# Fitting an antibody to a START-like domain

The target is a START-like domain-containing protein from Bacteroidota, possibly one domain of a longer chain. Its binding site combines helices rich in acidic residues with strands and loops that carry tryptophans, serines and a lysine. All structures and binding outcomes here are computed predictions, and none is measured in an assay.

Target sequence: MRSKYELEYTLNCSPKVLFSRLSTPEGLCEWFADNVIVEGDVFTFHWSKSESKARLITLRENKLVRFEWLDSEEPSTNYFEFRINIEELSGSLALIISDFAEAEEKEDAIFLWDSQISDLKRLLGM

Starting antibody Fv: VH: QVQLQQSGPRLVRPSQTLSLTCAISGDSVSNTADDWSWIRQSPSRGLEWLGRTHYKSLWFNDYAVSVKSRITVNPDTSRNQFTLQLNSVTPEDTALYYCAREVDSPRSYSFYFDYWGQGTLVTVSS VL: QSALTQPASVSGSPGQSITISCTGTSSKVKIRKFVSWYQQHPDKAPKVLLYEVSKRASGVSSRFSGSKSGNTASLTISGLQAEDQADYHCSSLLPNHNLVFGGGTKLTVL

This is the structural model for those sequences.
Amino acid sequence: MRSKYELEYTLNCSPKVLFSRLSTPEGLCEWFADNVIVEGDVFTFHWSKSESKARLITLRENKLVRFEWLDSEEPSTNYFEFRINIEELSGSLALIISDFAEAEEKEDAIFLWDSQISDLKRLLGM
Amino acid sequence: QVQLQQSGPRLVRPSQTLSLTCAISGDSVSNTADDWSWIRQSPSRGLEWLGRTHYKSLWFNDYAVSVKSRITVNPDTSRNQFTLQLNSVTPEDTALYYCAREVDSPRSYSFYFDYWGQGTLVTVSS
Amino acid sequence: QSALTQPASVSGSPGQSITISCTGTSSKVKIRKFVSWYQQHPDKAPKVLLYEVSKRASGVSSRFSGSKSGNTASLTISGLQAEDQADYHCSSLLPNHNLVFGGGTKLTVL
């Protein structure tokens, strides 16, 4: 049974800079995948031995990007989402990631997100 | 056919810098799909990953904690090679050194070394 | 020593099955799905056998299989053959873009 989980990462950048890295093939190629090809609303993410296709289903400028993986039989539990949150009092920027995983795979999924976000942080000068 | 050809001196004096080169054919050092690593092997320590370089939008370097203060891995795109520099060597750095290509496909959990150089035995002694 | 523990040696007779373990500690190394296994004959570079715990690399015999339970990954060689006599190494990713190898296991075919 897949369940939803959320991760939060504090970043030091503007929402516009972050959003371009979350929502465009050029930006996602810098940290998330080795190559990204877009046909219509479908993104194909390439890694050295694999590829995965996702449909961009929600795009709210500087706020939210949601992708639905196309290779799942259960699309309602097979999306991932980036959300940009600015804490009103402090002005701190957070990247919030929503994803799904089986209970026994959740720690591995978090390990992978931590690794990929570490690359994003280095790209942003952090 | 990917091939990795190593070169460099086999004898280095204590306190000097160990320098090795790995020339790549059949692939590019700047291929975003691949990471390029140095690994060493000794009877007392077995196989030891030392560090890597890879290109995605920047050159990212990662180094093992045990050598992080002394190691540099440098790509050279014009010669399609990458180098290891290990500063301030001691006899404990005597080992068989390998370069290797690393497959990195996080969404499919694929992380392994598929092509290796021939190995270079480096002795550190006076 | 290494943060991944392997037995120093194992042995088996032709036709038998043997298993080599690779165990991490919960304090420094937690083994996840990112385990790979390498075979190394004398005077040769290592050659990848398995990745993602149990997936075989191209050209690797189905006699090689892998599994993971808790903090231990295992390599099993069935139908043991003389050419399987070699050193075997496990590896695992670590946090912060690092990785580690086990100490290695010498397999002797009797």

Numbering runs sequentially along each chain, without an antibody numbering scheme. Each mutant is built on and compared with the current lead, initially this Fv.

## The heavy-chain loops and the target's helices

Problem: With heavy-chain Leu58→Phe and Tyr112→Glu plus light-chain Leu93→Ile, would the complex be more or less stable?

Solution: Less stable, by prediction, so the edits are dropped. Heavy-chain Phe58 still rests on target Leu123, light-chain Ile93 still meets target Phe111, and heavy-chain Glu112 gains a salt bridge to target Lys49. Hydrogen bonds to target Glu30 and Ser118 disappear elsewhere, but no single edit can be blamed.

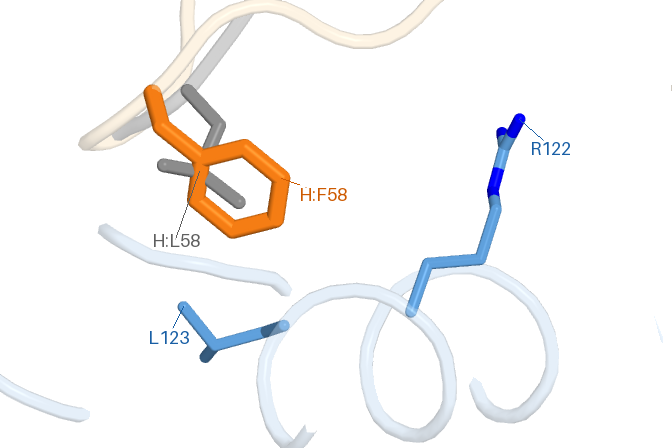
Heavy-chain Leu58→Phe beside target Arg122 and Leu123, with the old side chain gray, the new one orange and target residues blue. Dashes in these pictures mark polar contacts in a single prediction; only those that persist from model to model count as bonds in the text.

Problem: After heavy-chain Ala33→Lys, Phe60→Val and Pro106→Tyr, how well does the antibody bind?

Solution: Far less well, the prediction says, and the current lead stays. Lys33 reaches target Asp34, while the smaller Val60 remains against target Arg122. Tyr106 trades proline's contact with target Trp47 for the helix, hydrogen bonding to target Ser115 and Asp119. These contacts do not explain so large a drop.

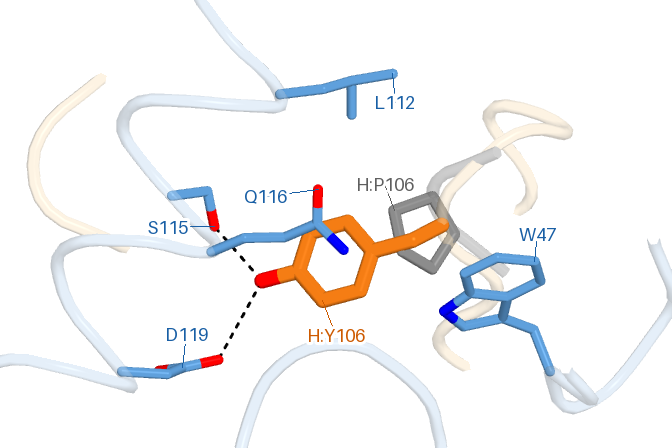
Heavy-chain Pro106→Tyr with target Trp47, Leu112, Ser115, Gln116 and Asp119.

Problem: Would heavy-chain Pro106→Tyr alone be a step backward?

Solution: No, predicted binding roughly stands still, and the edit is not kept. Tyrosine again leaves target Trp47 for Leu112, Ser115 and Gln116, perhaps an even exchange. The previous drop therefore probably involves Ala33→Lys or Phe60→Val, alone or in combination with the other edits.

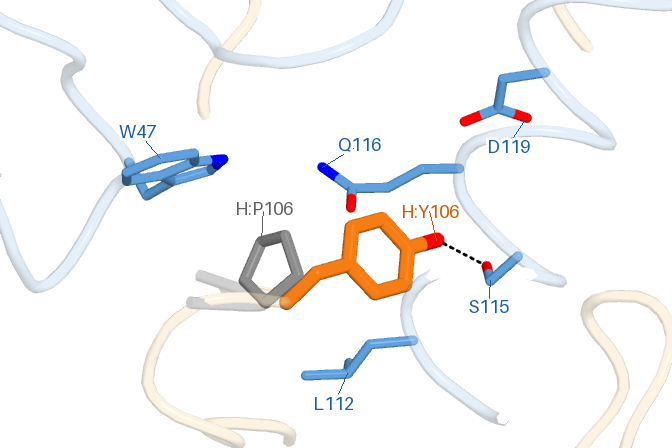
Heavy-chain Pro106→Tyr as a single edit, with target Trp47, Leu112, Ser115 and Gln116.

## Around target Phe111 and Leu112

Problem: Would heavy-chain Ala33→Ser and Phe60→Leu with light-chain Phe34→Gln make the complex more or less stable?

Solution: Less stable in the model, so none is retained. Heavy-chain Ser33 meets target Ser48, and Leu60 stays on target Arg122. Light-chain Phe34 spans target Asp108, Phe111 and Leu112, whereas glutamine reaches only Phe111. Losing a ring from this largely hydrophobic patch is one plausible cost.

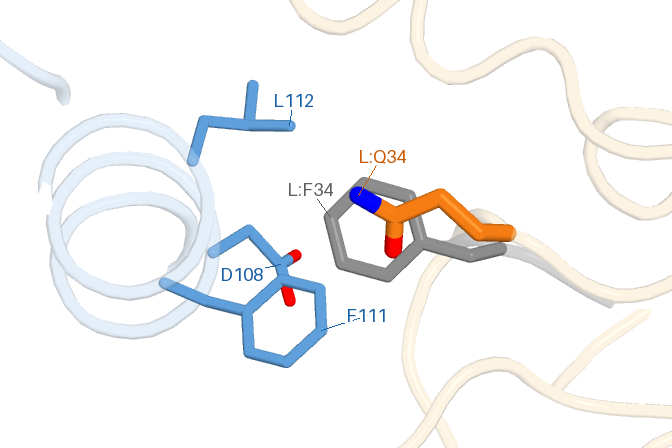
Light-chain Phe34→Gln beside target Asp108, Phe111 and Leu112.

Problem: How well does the antibody bind after heavy-chain Phe111→Asn?

Solution: It is predicted to bind less well, and phenylalanine stays. The ring lies against target Leu112, while the small, polar asparagine finds no lasting partner. This single edit suggests that hydrophobic cover for the leucine matters.

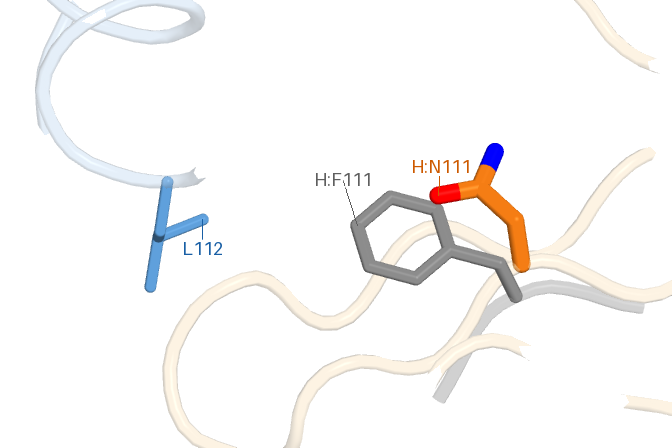
Heavy-chain Phe111→Asn beside target Leu112.

Problem: Would heavy-chain Pro106→Tyr with light-chain His97→Gly set the antibody back?

Solution: Yes, modelled binding worsens, and the pair is discarded. Heavy-chain Tyr106 touches target Trp47, Leu112 and Gln116. Light-chain Gly97, lacking a side chain, gives up histidine's hydrogen bonds to target Ser118 and Asp119. Since the tyrosine alone changes little, glycine is the likelier cause.

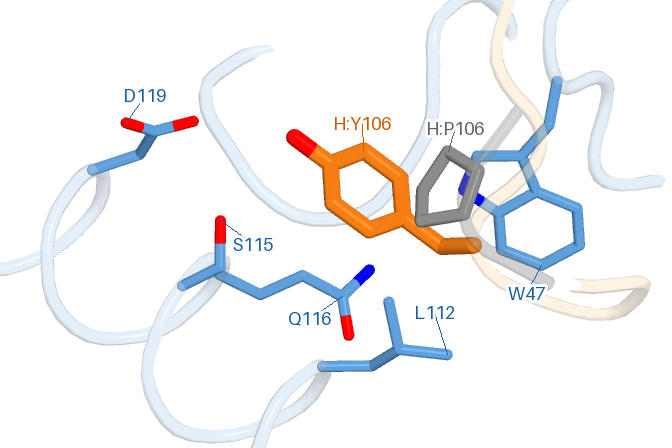
Heavy-chain Pro106→Tyr with target Trp47, Leu112, Gln116 and neighboring helix residues.

## The charged residues of the helices

Problem: If light-chain Lys30→His went in, would the complex be more or less stable?

Solution: About equally stable, as computed, and the current lead is unchanged. Lysine's salt bridge to target Glu107 vanishes, and histidine makes no persistent contact in its place. That bridge apparently contributes little, as is common for ion pairs competing with water.

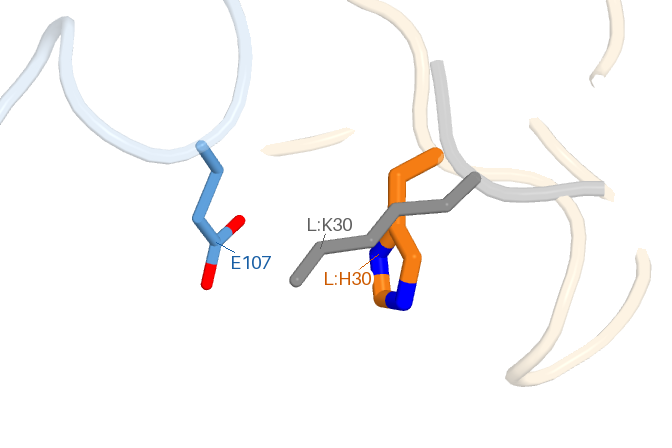
Light-chain Lys30→His near target Glu107.

Problem: After heavy-chain His54→Arg, how well does the antibody bind?

Solution: Better, by prediction, and this mutant becomes the current lead. Histidine has no regular partner on the target, but the longer, positive arginine forms a salt bridge with target Asp119. The gain seems to outweigh both the nearby positive charge of target Arg122 and a few contacts lost elsewhere.

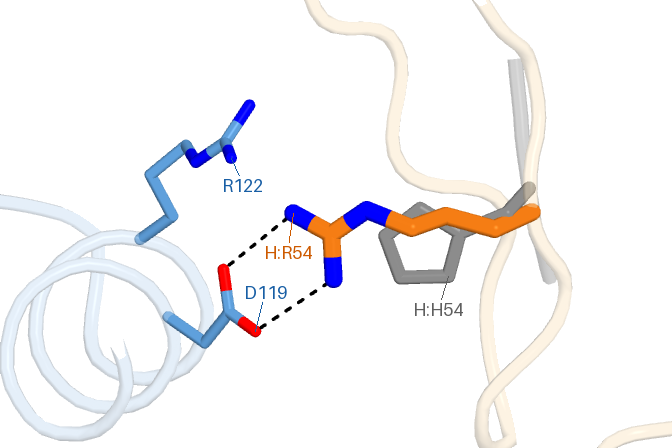
Heavy-chain His54→Arg with target Asp119 and Arg122.

Problem: Would heavy-chain Ser57→Asn and Phe60→Leu plus light-chain His97→Phe be a step backward?

Solution: Yes, binding is expected to weaken, so the current lead stands. Heavy-chain Asn57 stays on target Glu30, while Leu60 keeps target Arg122 but loses Asp119. Light-chain Phe97 lies along target Ser115, Gln116 and Asp119, yet cannot make histidine's hydrogen bonds. Either loss could contribute.

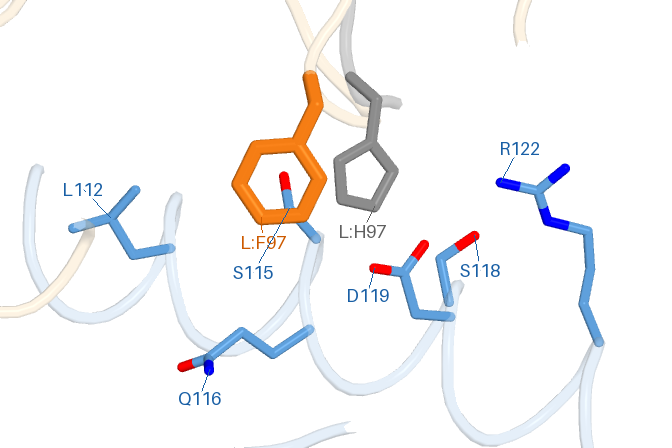
Light-chain His97→Phe beside target Ser115, Gln116, Ser118 and Asp119.

## The target's Ser48 loop and the surrounding interface

Problem: With heavy-chain Val103→Ile and Asp104→Arg, would the complex be more or less stable?

Solution: More stable in the prediction, and both edits join the current lead. Ile103 loses valine's contact with target Lys49 and only grazes Ser48. Arg104 hydrogen bonds to target Ser48 through its own backbone, and heavy-chain Ser105 shifts its hydrogen bonding to target Ser50. A reseated loop or less negative charge near an acidic target may help, though the two edits cannot be separated.

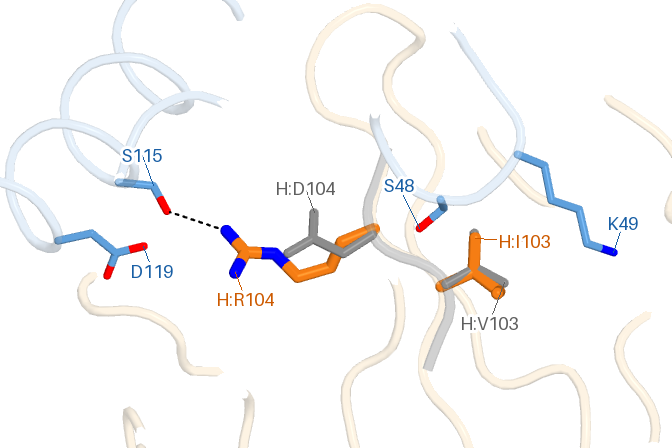
Heavy-chain Val103→Ile and Asp104→Arg with target Ser48, Lys49, Ser115 and Asp119.

Problem: How well does the antibody bind with heavy-chain Ile103→Val and light-chain Phe34→Tyr?

Solution: Less well, as modelled, so neither is kept. Valine, like isoleucine, just brushes target Ser48. Light-chain Tyr34 holds target Phe111 but loses Asp108 and Leu112, as glutamine does, and heavy-chain hydrogen bonds to target Ser48 and Ser50 also go. The patch may prefer a ring without a hydroxyl, although the return to valine could share the blame.

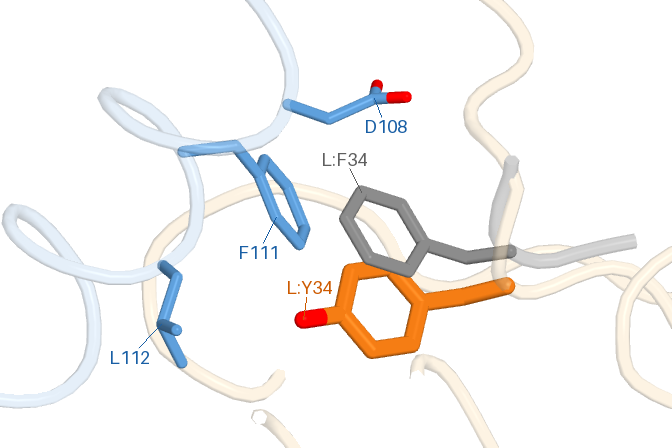
Light-chain Phe34→Tyr beside target Asp108, Phe111 and Leu112.

Problem: Would heavy-chain Ser105→Asp be a step backward?

Solution: No, it is a predicted step forward and enters the current lead. Aspartate keeps serine's hydrogen bond to target Ser50, adds others to the backbone of Lys49 and Ser50, and nestles against Trp47 and Lys49. A carboxylate readily accepts hydrogen bonds from backbone amides, which probably suits this turn. Nearby, heavy-chain Arg107 gains a hydrogen bond to target Ser52.

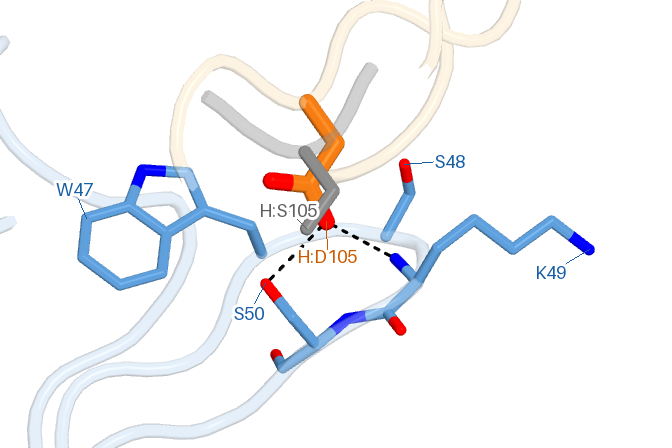
Heavy-chain Ser105→Asp with target Trp47, Ser48, Lys49 and Ser50.

Problem: Would heavy-chain Asp34→Met and Tyr109→Lys plus light-chain Lys28→Asp leave the complex more or less stable?

Solution: More stable, as computed, and all three carry forward. Heavy-chain Met34 reaches target Ser48, where aspartate has no lasting contact. Heavy-chain Lys109 gives up tyrosine's close fit on target Leu112, only skimming it and Glu105. Light-chain position 28 has no regular target contact in either form. Methionine's new contact may help, but the credit belongs to the set.

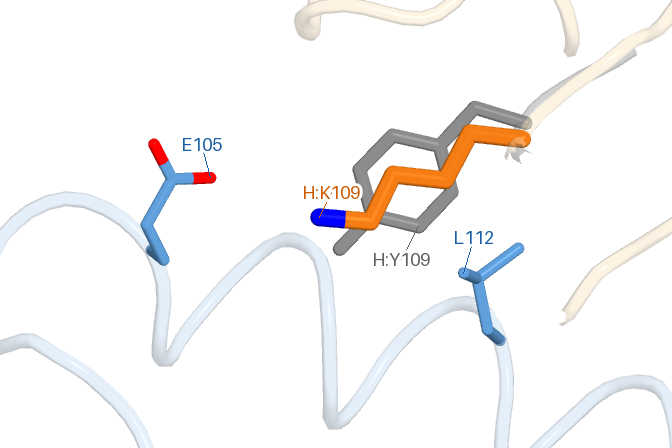
Heavy-chain Tyr109→Lys near target Glu105 and Leu112.

Problem: After heavy-chain Lys56→Trp, Asp105→Trp and Phe111→Trp, how well does the antibody bind?

Solution: Far less well, by prediction, and the current lead stays. Trp56 touches target Glu30 and Trp31 but forfeits lysine's salt bridge to target Asp34 and hydrogen bond to Ala33. Trp105 moves to the helix, abandoning the hydrogen bonds to target Lys49 and Ser50. Heavy-chain Trp111 loses target Leu112. Bulk seems a poor substitute for these specific interactions.

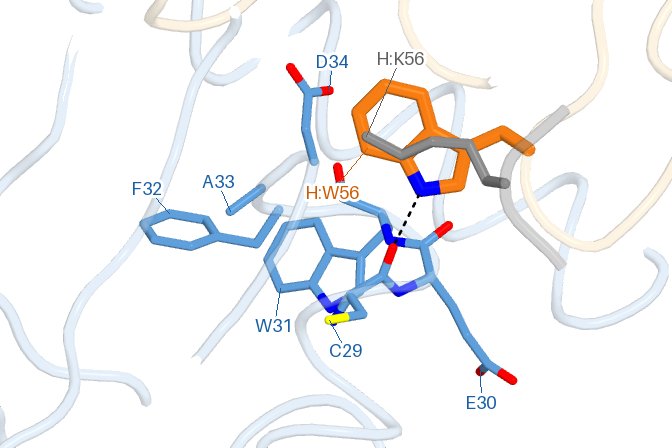
Heavy-chain Lys56→Trp beside target Glu30, Trp31, Ala33 and Asp34.

## The whole interface

The best design carries heavy-chain Asp34→Met, His54→Arg, Val103→Ile, Asp104→Arg, Ser105→Asp and Tyr109→Lys, plus light-chain Lys28→Asp. It is predicted to bind far better than the starting Fv, with a confidently modelled interface.

Final sequence: VH: QVQLQQSGPRLVRPSQTLSLTCAISGDSVSNTAMDWSWIRQSPSRGLEWLGRTRYKSLWFNDYAVSVKSRITVNPDTSRNQFTLQLNSVTPEDTALYYCAREIRDPRSKSFYFDYWGQGTLVTVSS VL: QSALTQPASVSGSPGQSITISCTGTSSDVKIRKFVSWYQQHPDKAPKVLLYEVSKRASGVSSRFSGSKSGNTASLTISGLQAEDQADYHCSSLLPNHNLVFGGGTKLTVL

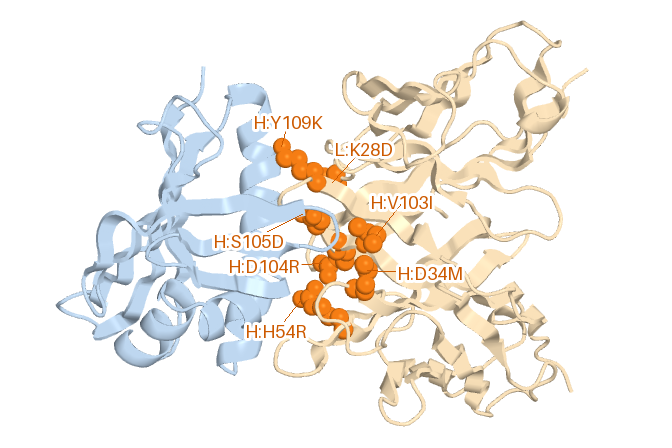
The final complex, with the target pale blue, the antibody pale orange and side chains that differ from the start as orange spheres.

The predictions favor well-placed polar anchors around a hydrophobic patch. The clearest anchors, each supported by a single edit, are heavy-chain Arg54, a long positive side chain reaching target Asp119, and heavy-chain Asp105, a compact acceptor for the backbone of target Lys49 and Ser50. On the patch, they favor heavy-chain Phe111 against target Leu112.

Combined edits give softer support to light-chain Phe34 across target Phe111 and Leu112, a hydrogen-bonding light-chain His97 near target Asp119, a positive heavy-chain Lys56 at target Asp34, and an aromatic heavy-chain Phe60 on target Arg122. Light-chain position 30 and heavy-chain position 106 each tolerate the one replacement tried. The predictions argue against making the interface phenylalanines smaller or more polar, removing the hydrogen bonds of light-chain His97, or trading several specific contacts for tryptophan's bulk.